The target is FliL, a protein associated with the bacterial flagellar motor; the sequence used here may be just one domain of it.

Target sequence: MVNLARSGRILQTDMVFEGAHAETAESLKVIRPKVQHALILILSAETPESLQTLEGKEALAQRIRKALNALLKEDEKSGVKEVLFTNFIMQ

The site combines a helical face, running from Arg32 to Ser44, with a strand from Ile10 to Met15 and the loop leading into it. The binder is a nanobody, numbered sequentially along its chain rather than by an antibody scheme.

Starting nanobody: QVQLVESGGGLVQAGGSLRLSCTASGRTFSISVMAWFRQAPGKEREFLATVPWDDDPKYYMDSVKGRFTISRDKGKNTVYLQMDSLKPEDTAVYYCTALVHGGTWALYWGQGTQVTVSS

Predicted complex (target, then binder):
């Protein structure tokens, strides 16, 4: 089975990070290189199979939320509350 | 749309060196971070190294630290992987990836370049 990385495919999405507090966005900016590193690792591990379903997309959103909160040393009640995909295109 | 094109792969003897390049091209985009991965036949894809496009720290998989060096040339939208002290187990297809922002976030993969290390 061919995964996304082997096919030369593209994953394109808008991600919105909904913070529990207004300060969450600034906190993410302070640690932006770590956020960038986490995002490329998480997104690069996805396969076309995992992203074909709503459940797969929700699992991805939860993995990103957990990773960002781990970096912030917060949880969903104090850090990143939700990760939302406002569009999602795989080519 | 953005395209990633890898080059520099080939056949090399164990102990030798290769330098891989990956150039991003296309319409309006900002590179956020680039990375190298590899996949040997029958094996899972593995992470090798990342470099943020600003001058922040590079990250490496432990098994390649000291042998592989990631770098980039911002003016050419190009990332490099310098591979030294190559071993037969480094034989794989090497892929570059880029996380870019150009109105939306997008992860792009190249088509890959074959590296074969002979004994």
């Amino acid at each position: 089975m061919v995964n996304l990385a082997r096919s030369g495919r593209i994953l394109q999405t808008d991600m919105v990070f909904e913070g529990a507090h207004a300060e969450t966005a600034e906190s993410l900016k302070v640690i932006r290189p770590k956020v960038q590193h986490a995002l490329i690792l998480i997104l690069s591990a996805e396969t076309p199979e995992s992203l074909q379903t709503l459940e797969g997309k929700e699992a991805l959103a939860q993995r990103i939320r957990k990773a960002l909160n781990a970096l912030l040393k917060e949880d969903e009640k104090s850090g990143v509350k939700e990760v939302l995909f406002t569009n999602f295109i795989m080519q | 749309q953005v395209q990633l094109v890898e080059s520099g792969g080939g056949l090399v003897q164990a102990g030798g060196s290769l330098r891989l390049s990956c150039t991003a091209s296309g319409r309006t985009f900002s590179i956020s971070v680039m990375a190298w991965f590899r996949q040997a036949p029958g094996k899972e894809r593995e992470f090798l190294a990342t470099v943020p496009w600003d001058d922040d720290p590079k990250y490496y998989m432990d098994s390649v630290k000291g042998r592989f060096t990631i770098s980039r040339d911002k003016g050419k939208n190009t990332v490099y992987l310098q591979m030294d002290s190559l071993k037969p187990e480094d034989t794989a297809v090497y892929y570059c990836t880029a996380l870019v922002h150009g109105g939306t976030w997008a992860l792009y993969w190249g088509q890959g370049t074959q590296v074969t290390v002979s004994s």

At the outset, the nanobody's CDR1, CDR2 and a few framework residues cover the helix, while CDR3 pairs with the strand through backbone hydrogen bonds. Each round mutates the best nanobody so far, called the parent sequence. All structures and changes in binding described here are computed, and none has been measured.

Round 1 changes Val33 to Lys, Asp56 to Ser, Thr104 to Asp and Tyr108 to Phe, and the modelled interaction gets much weaker. No reliable pose emerges. Val33 had rested on the target's Gln36 and Ile40, Asp56 on its Pro33 and Tyr108 on its Ile10. A lysine against Ile40, or an aspartate near the target's Asp14, could be costly, but the four effects cannot be separated.

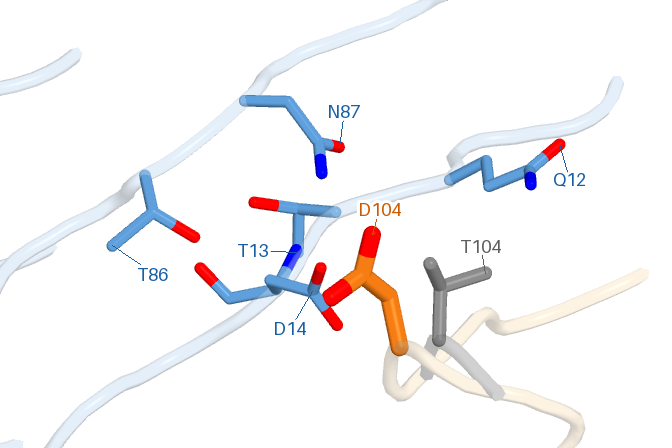
Thr104 to Asp, laid onto the earlier pose near target Gln12, Thr13 and Asp14, with the old side chain gray, the new one orange and target residues blue. Only one of the repeated predictions is pictured each time, with dashes for its possible hydrogen bonds; the description keeps to bonds found in a majority of the models.

Round 2 takes Ser32 to Thr in CDR1, leaving the modelled interaction essentially unchanged. Serine's hydrogen bond to the target's Gln36 gives way to packing against the same residue, apparently an even trade. The parent sequence stays.

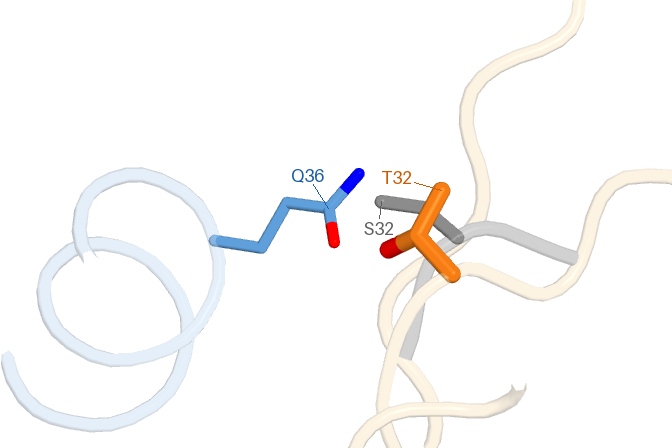
Ser32 to Thr beside target Gln36.

With Pro52 to Lys in round 3, the modelled interaction becomes far weaker, and the nanobody has no dependable placement. This CDR2 proline only grazed the target's Gln36. A long, positive side chain probably fits poorly so close to the helix and its Arg32.

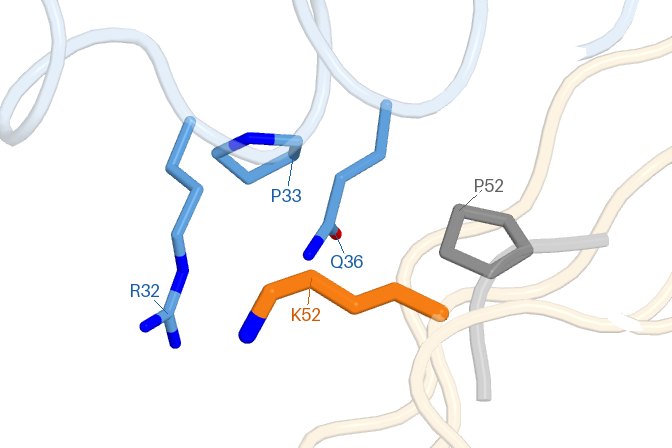
Pro52 to Lys with target Arg32, Pro33 and Gln36.

Round 4 combines Met34 to Ile, Asp56 to Met, Thr104 to Leu and Trp105 to Ser. The modelled interaction weakens sharply, again without a trustworthy pose. Trp105 had paired its backbone with the target's Thr13 and packed against its Met15. Serine could keep the pairing but offers little surface, a plausible cost that this combination cannot confirm.

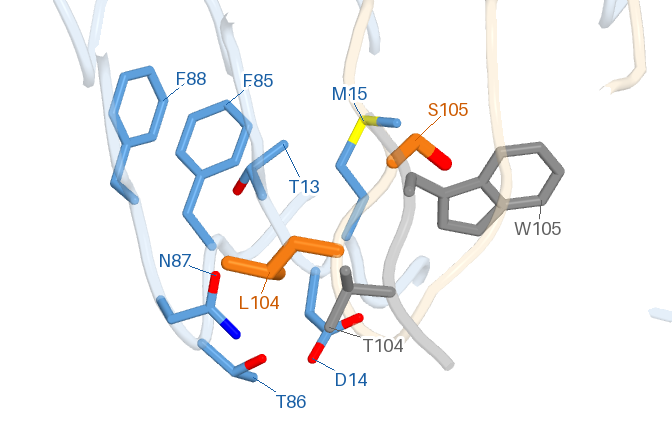
Trp105 to Ser and Thr104 to Leu, laid onto the earlier pose near target Thr13, Asp14 and Met15.

Tyr108 to Asn, in round 5, makes no real difference to the modelled interaction. The tyrosine lay against the target's Ile10, whereas asparagine merely brushes Arg9 and Ile10, so the ring seems dispensable. The starting design remains the parent sequence.

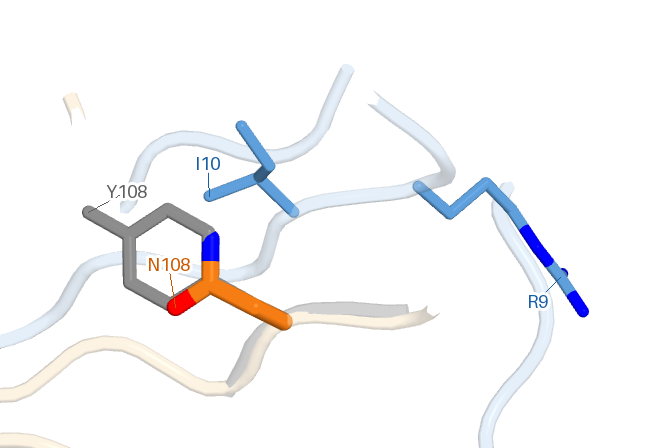
Tyr108 to Asn near target Arg9 and Ile10.

Round 6 changes Pro52 to Ala, and the modelled interaction gets stronger. Alanine settles against the target's Pro33, a contact the proline lacked. Given the lysine result, this position seems to suit a small side chain that lets CDR2 approach the helix. Ala52 joins the parent sequence.

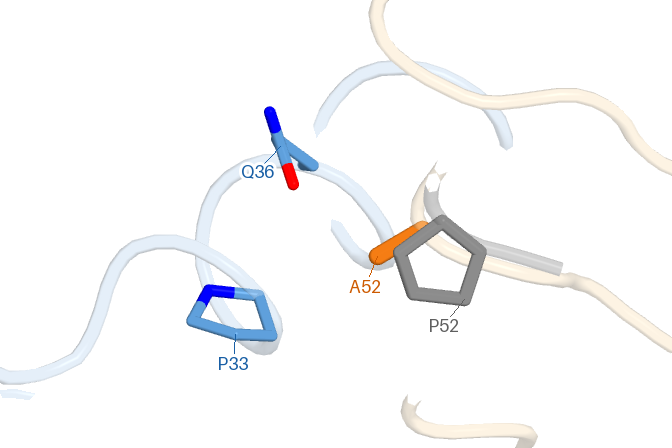
Pro52 to Ala with target Pro33 and Gln36.

In round 7, Gly103 to Ser leaves the modelled interaction about level. Both versions of this CDR3 residue hardly reach the target's Asp14. The nanobody's Tyr59 gains contact with target Lys34 to no evident benefit, and glycine stays.

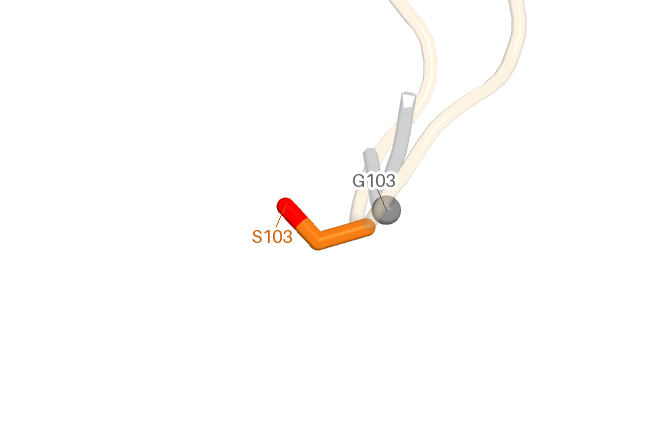
Gly103 to Ser, with no target residue close enough to be drawn.

Round 8 brings Thr50 to Glu in CDR2, and the modelled interaction weakens. Glutamate keeps the hydrogen bond to the target's His37 and adds packing there, but the pose shifts. Ala52 leaves target Pro33, and a salt bridge that the parent sequence makes between its Asp55 and target Arg32 breaks. The longer side chain may satisfy one partner by displacing its neighbours.

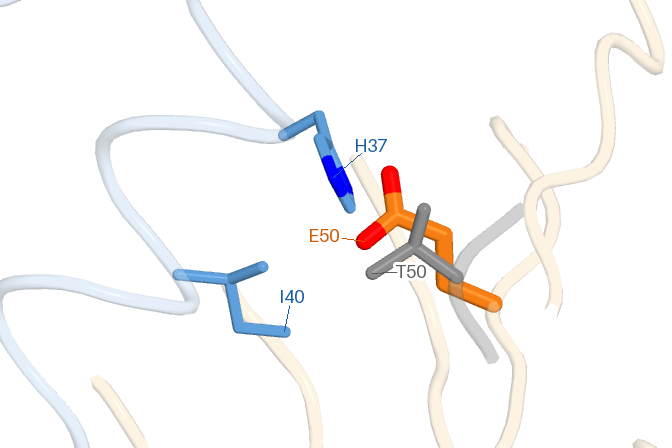
Thr50 to Glu with target His37 and Ile40.

Round 9 pairs Ala52 to Asn with Ala106 to Leu, giving a weaker modelled interaction. Asparagine hydrogen-bonds to the backbone of target Pro33, and leucine packs against target Gln12 as alanine did. However, the nanobody loses both the Asp55 salt bridge and Ser32's hydrogen bond to target Gln36. Crowding at position 52 would fit earlier rounds, though the leucine could also be responsible.

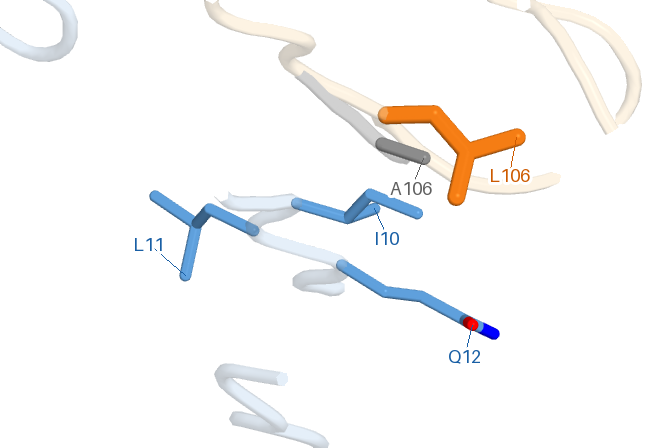
Ala106 to Leu beside target Ile10, Leu11 and Gln12.

When round 10 changes Asp55 to Phe, the modelled interaction gets weaker. Aspartate bridged to the target's Arg32 and leaned on its Pro33. Phenylalanine cannot pair with the charge and scarcely meets Pro33, which Ala52 also stops packing against. This single mutation suggests that the acid helps hold CDR2 in place.

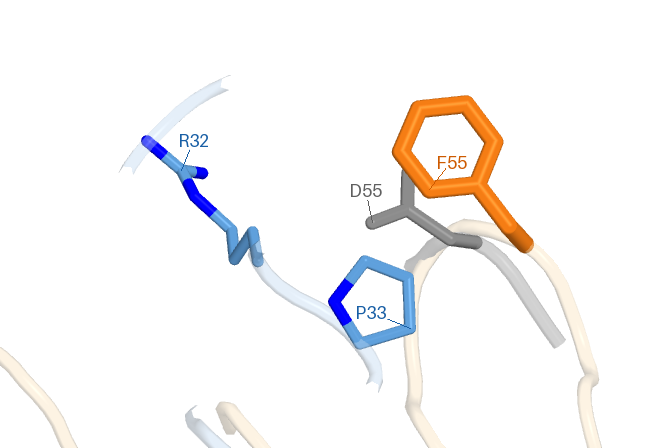
Asp55 to Phe near target Arg32 and Pro33.

Round 11, Thr104 to Ser, has little effect on the modelled interaction. In the current parent sequence, threonine hydrogen-bonds to the target's Asp14 and the backbone of its Thr13, while serine only skims the strand. Those bonds evidently add little, perhaps because water can replace them. Threonine is retained.

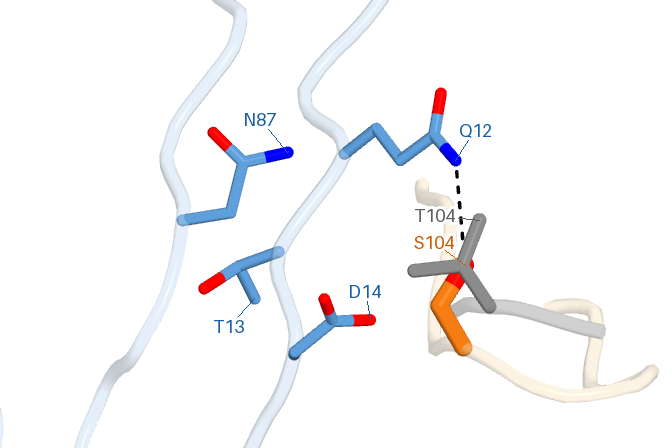
Thr104 to Ser near target Gln12, Thr13 and Asp14.

The modelled strength holds steady with Gly103 to Arg in round 12. Arginine might be expected to pair with the target's Asp14, but it remains as marginal as glycine. Opposite charges need suitable geometry as well as proximity, and this mutation is not kept.

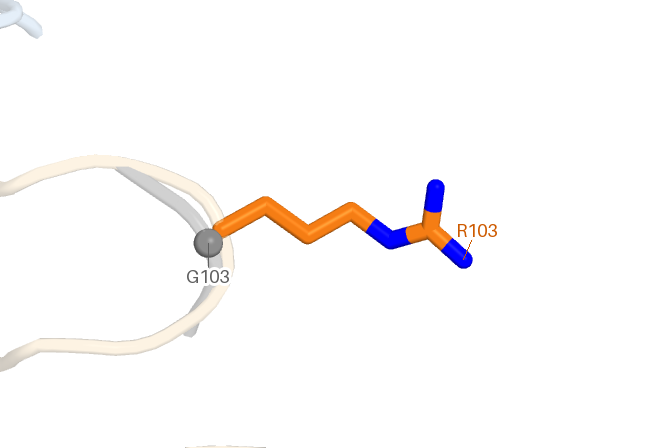
Gly103 to Arg, with no target residue near enough to show.

Round 13 introduces Val33 to Met, Asp55 to Tyr, Thr104 to Gly and Leu107 to Ile. The modelled interaction is far weaker, with no credible pose. The Asp55 salt bridge is necessarily gone. Leu107 had paired its backbone with target Leu11 while packing against Ile40, Leu43 and Ser44 on the helix, and isoleucine's different branching may disturb that fit. No one mutation can be singled out.

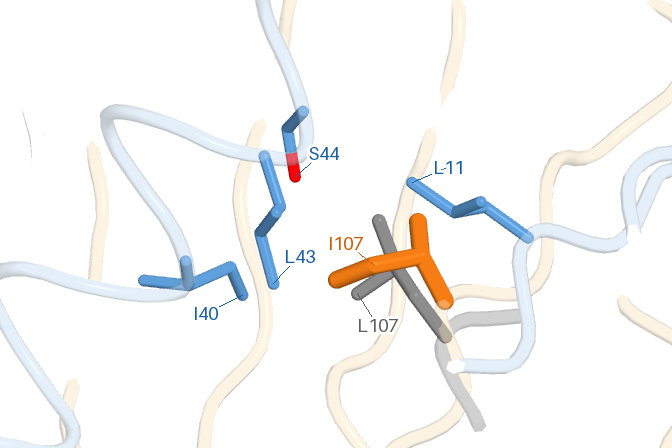
Leu107 to Ile among target Leu11, Ile40, Leu43 and Ser44.

Round 14 changes Ala98 to Met in CDR3, and the modelled interaction strengthens. Neither residue does more than graze the target's Ile40, so direct contact does not explain the gain. The nanobody's Leu99 and Trp105 now pack against target Leu39, hinting that methionine adjusts the loop's shape. Met98 is carried forward.

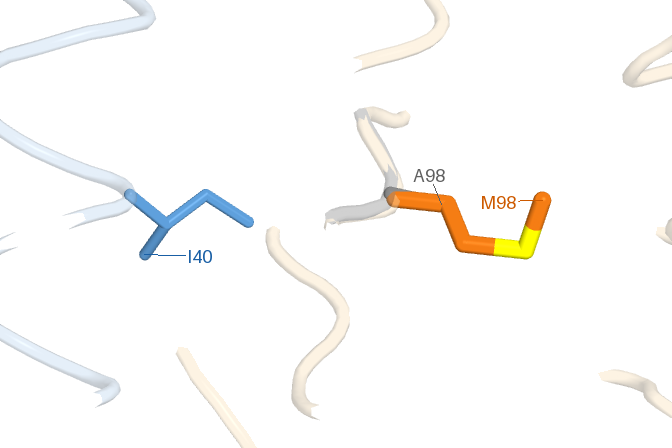
Ala98 to Met near target Ile40.

Ser32 to Gln and Pro57 to Glu come together in round 15, making the modelled interaction stronger. Glutamine both hydrogen-bonds to and packs against the target's Gln36, where serine and threonine each did only one. Glu57 preserves proline's contact with target Pro33, and the nanobody's Tyr59 gains contacts with target Pro33 and Lys34. Either mutation may be responsible, and both enter the parent sequence.

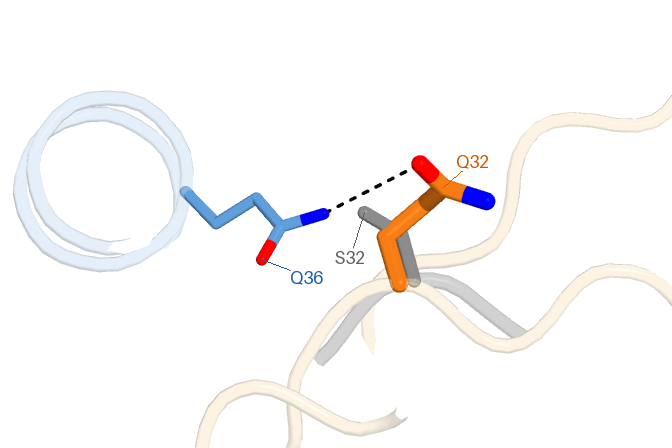
Ser32 to Gln beside target Gln36.

Round 16 makes Val33 to Ile, Tyr59 to Asn, Gly103 to Asn and Tyr108 to Asp, and the modelled interaction grows stronger. Isoleucine keeps valine's contacts with target Gln36 and Ile40 and also reaches His37. Asp108 exchanges packing on target Ile10 for a salt bridge with Arg9. Asn59 retains only target His37, possibly making room for the new salt bridge between Glu57 and target Lys34. Asn103 stays peripheral. All four are kept, with their individual contributions unresolved.

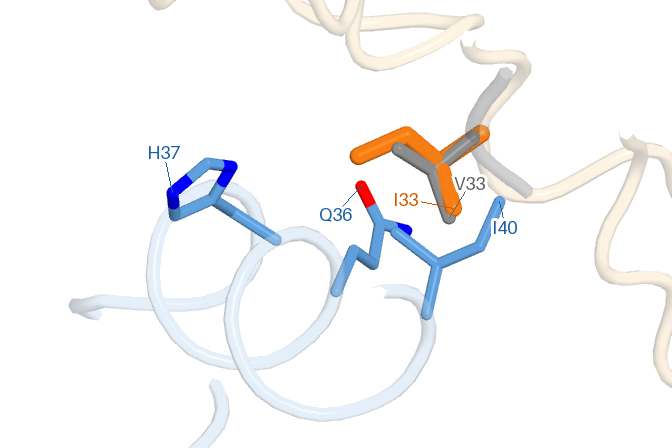
Val33 to Ile against target Gln36, His37 and Ile40.

This last variant is the best overall, with a confidently modelled interface and predicted binding far stronger than at the start.

Final nanobody: QVQLVESGGGLVQAGGSLRLSCTASGRTFSIQIMAWFRQAPGKEREFLATVAWDDDEKNYMDSVKGRFTISRDKGKNTVYLQMDSLKPEDTAVYYCTMLVHGNTWALDWGQGTQVTVSS

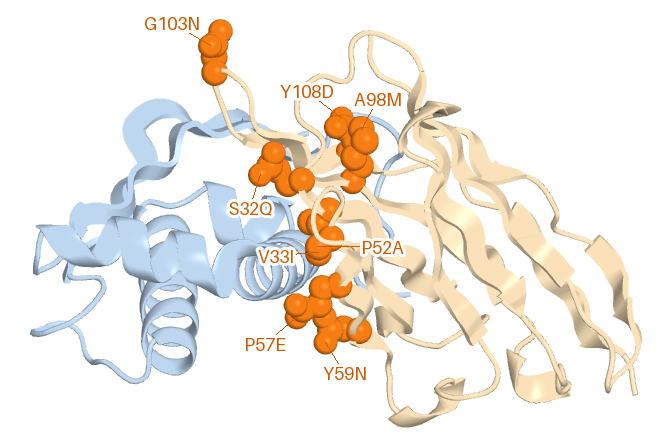
The whole final complex, with the target pale blue, the binder pale orange and side chains that differ from the start as orange spheres.

For this target, the predictions favor a CDR3 whose backbone pairs with the strand at nanobody positions 105 and 107. Hydrophobic side chains at 33, 99, 105 and 107 cover the target's Met15, Leu39, Ile40 and Leu43, with methionine at 98 apparently helping indirectly. Framework aromatics at 37, 47 and 109 also meet the helix. A short hydrogen-bonding residue at 50 suits target His37, a small one at 52 suits target Pro33, and glutamine at 32 fits target Gln36.

Acids at nanobody positions 55, 57 and 108 complement the target's Arg32, Lys34 and Arg9 respectively, though only Asp55 has support from a single mutation. Position 103 is tolerant, and serine can stand in at 104. The predictions argue against lengthening the side chain at 50, placing a large positive residue at 52, or trading the acid at 55 for an aromatic ring.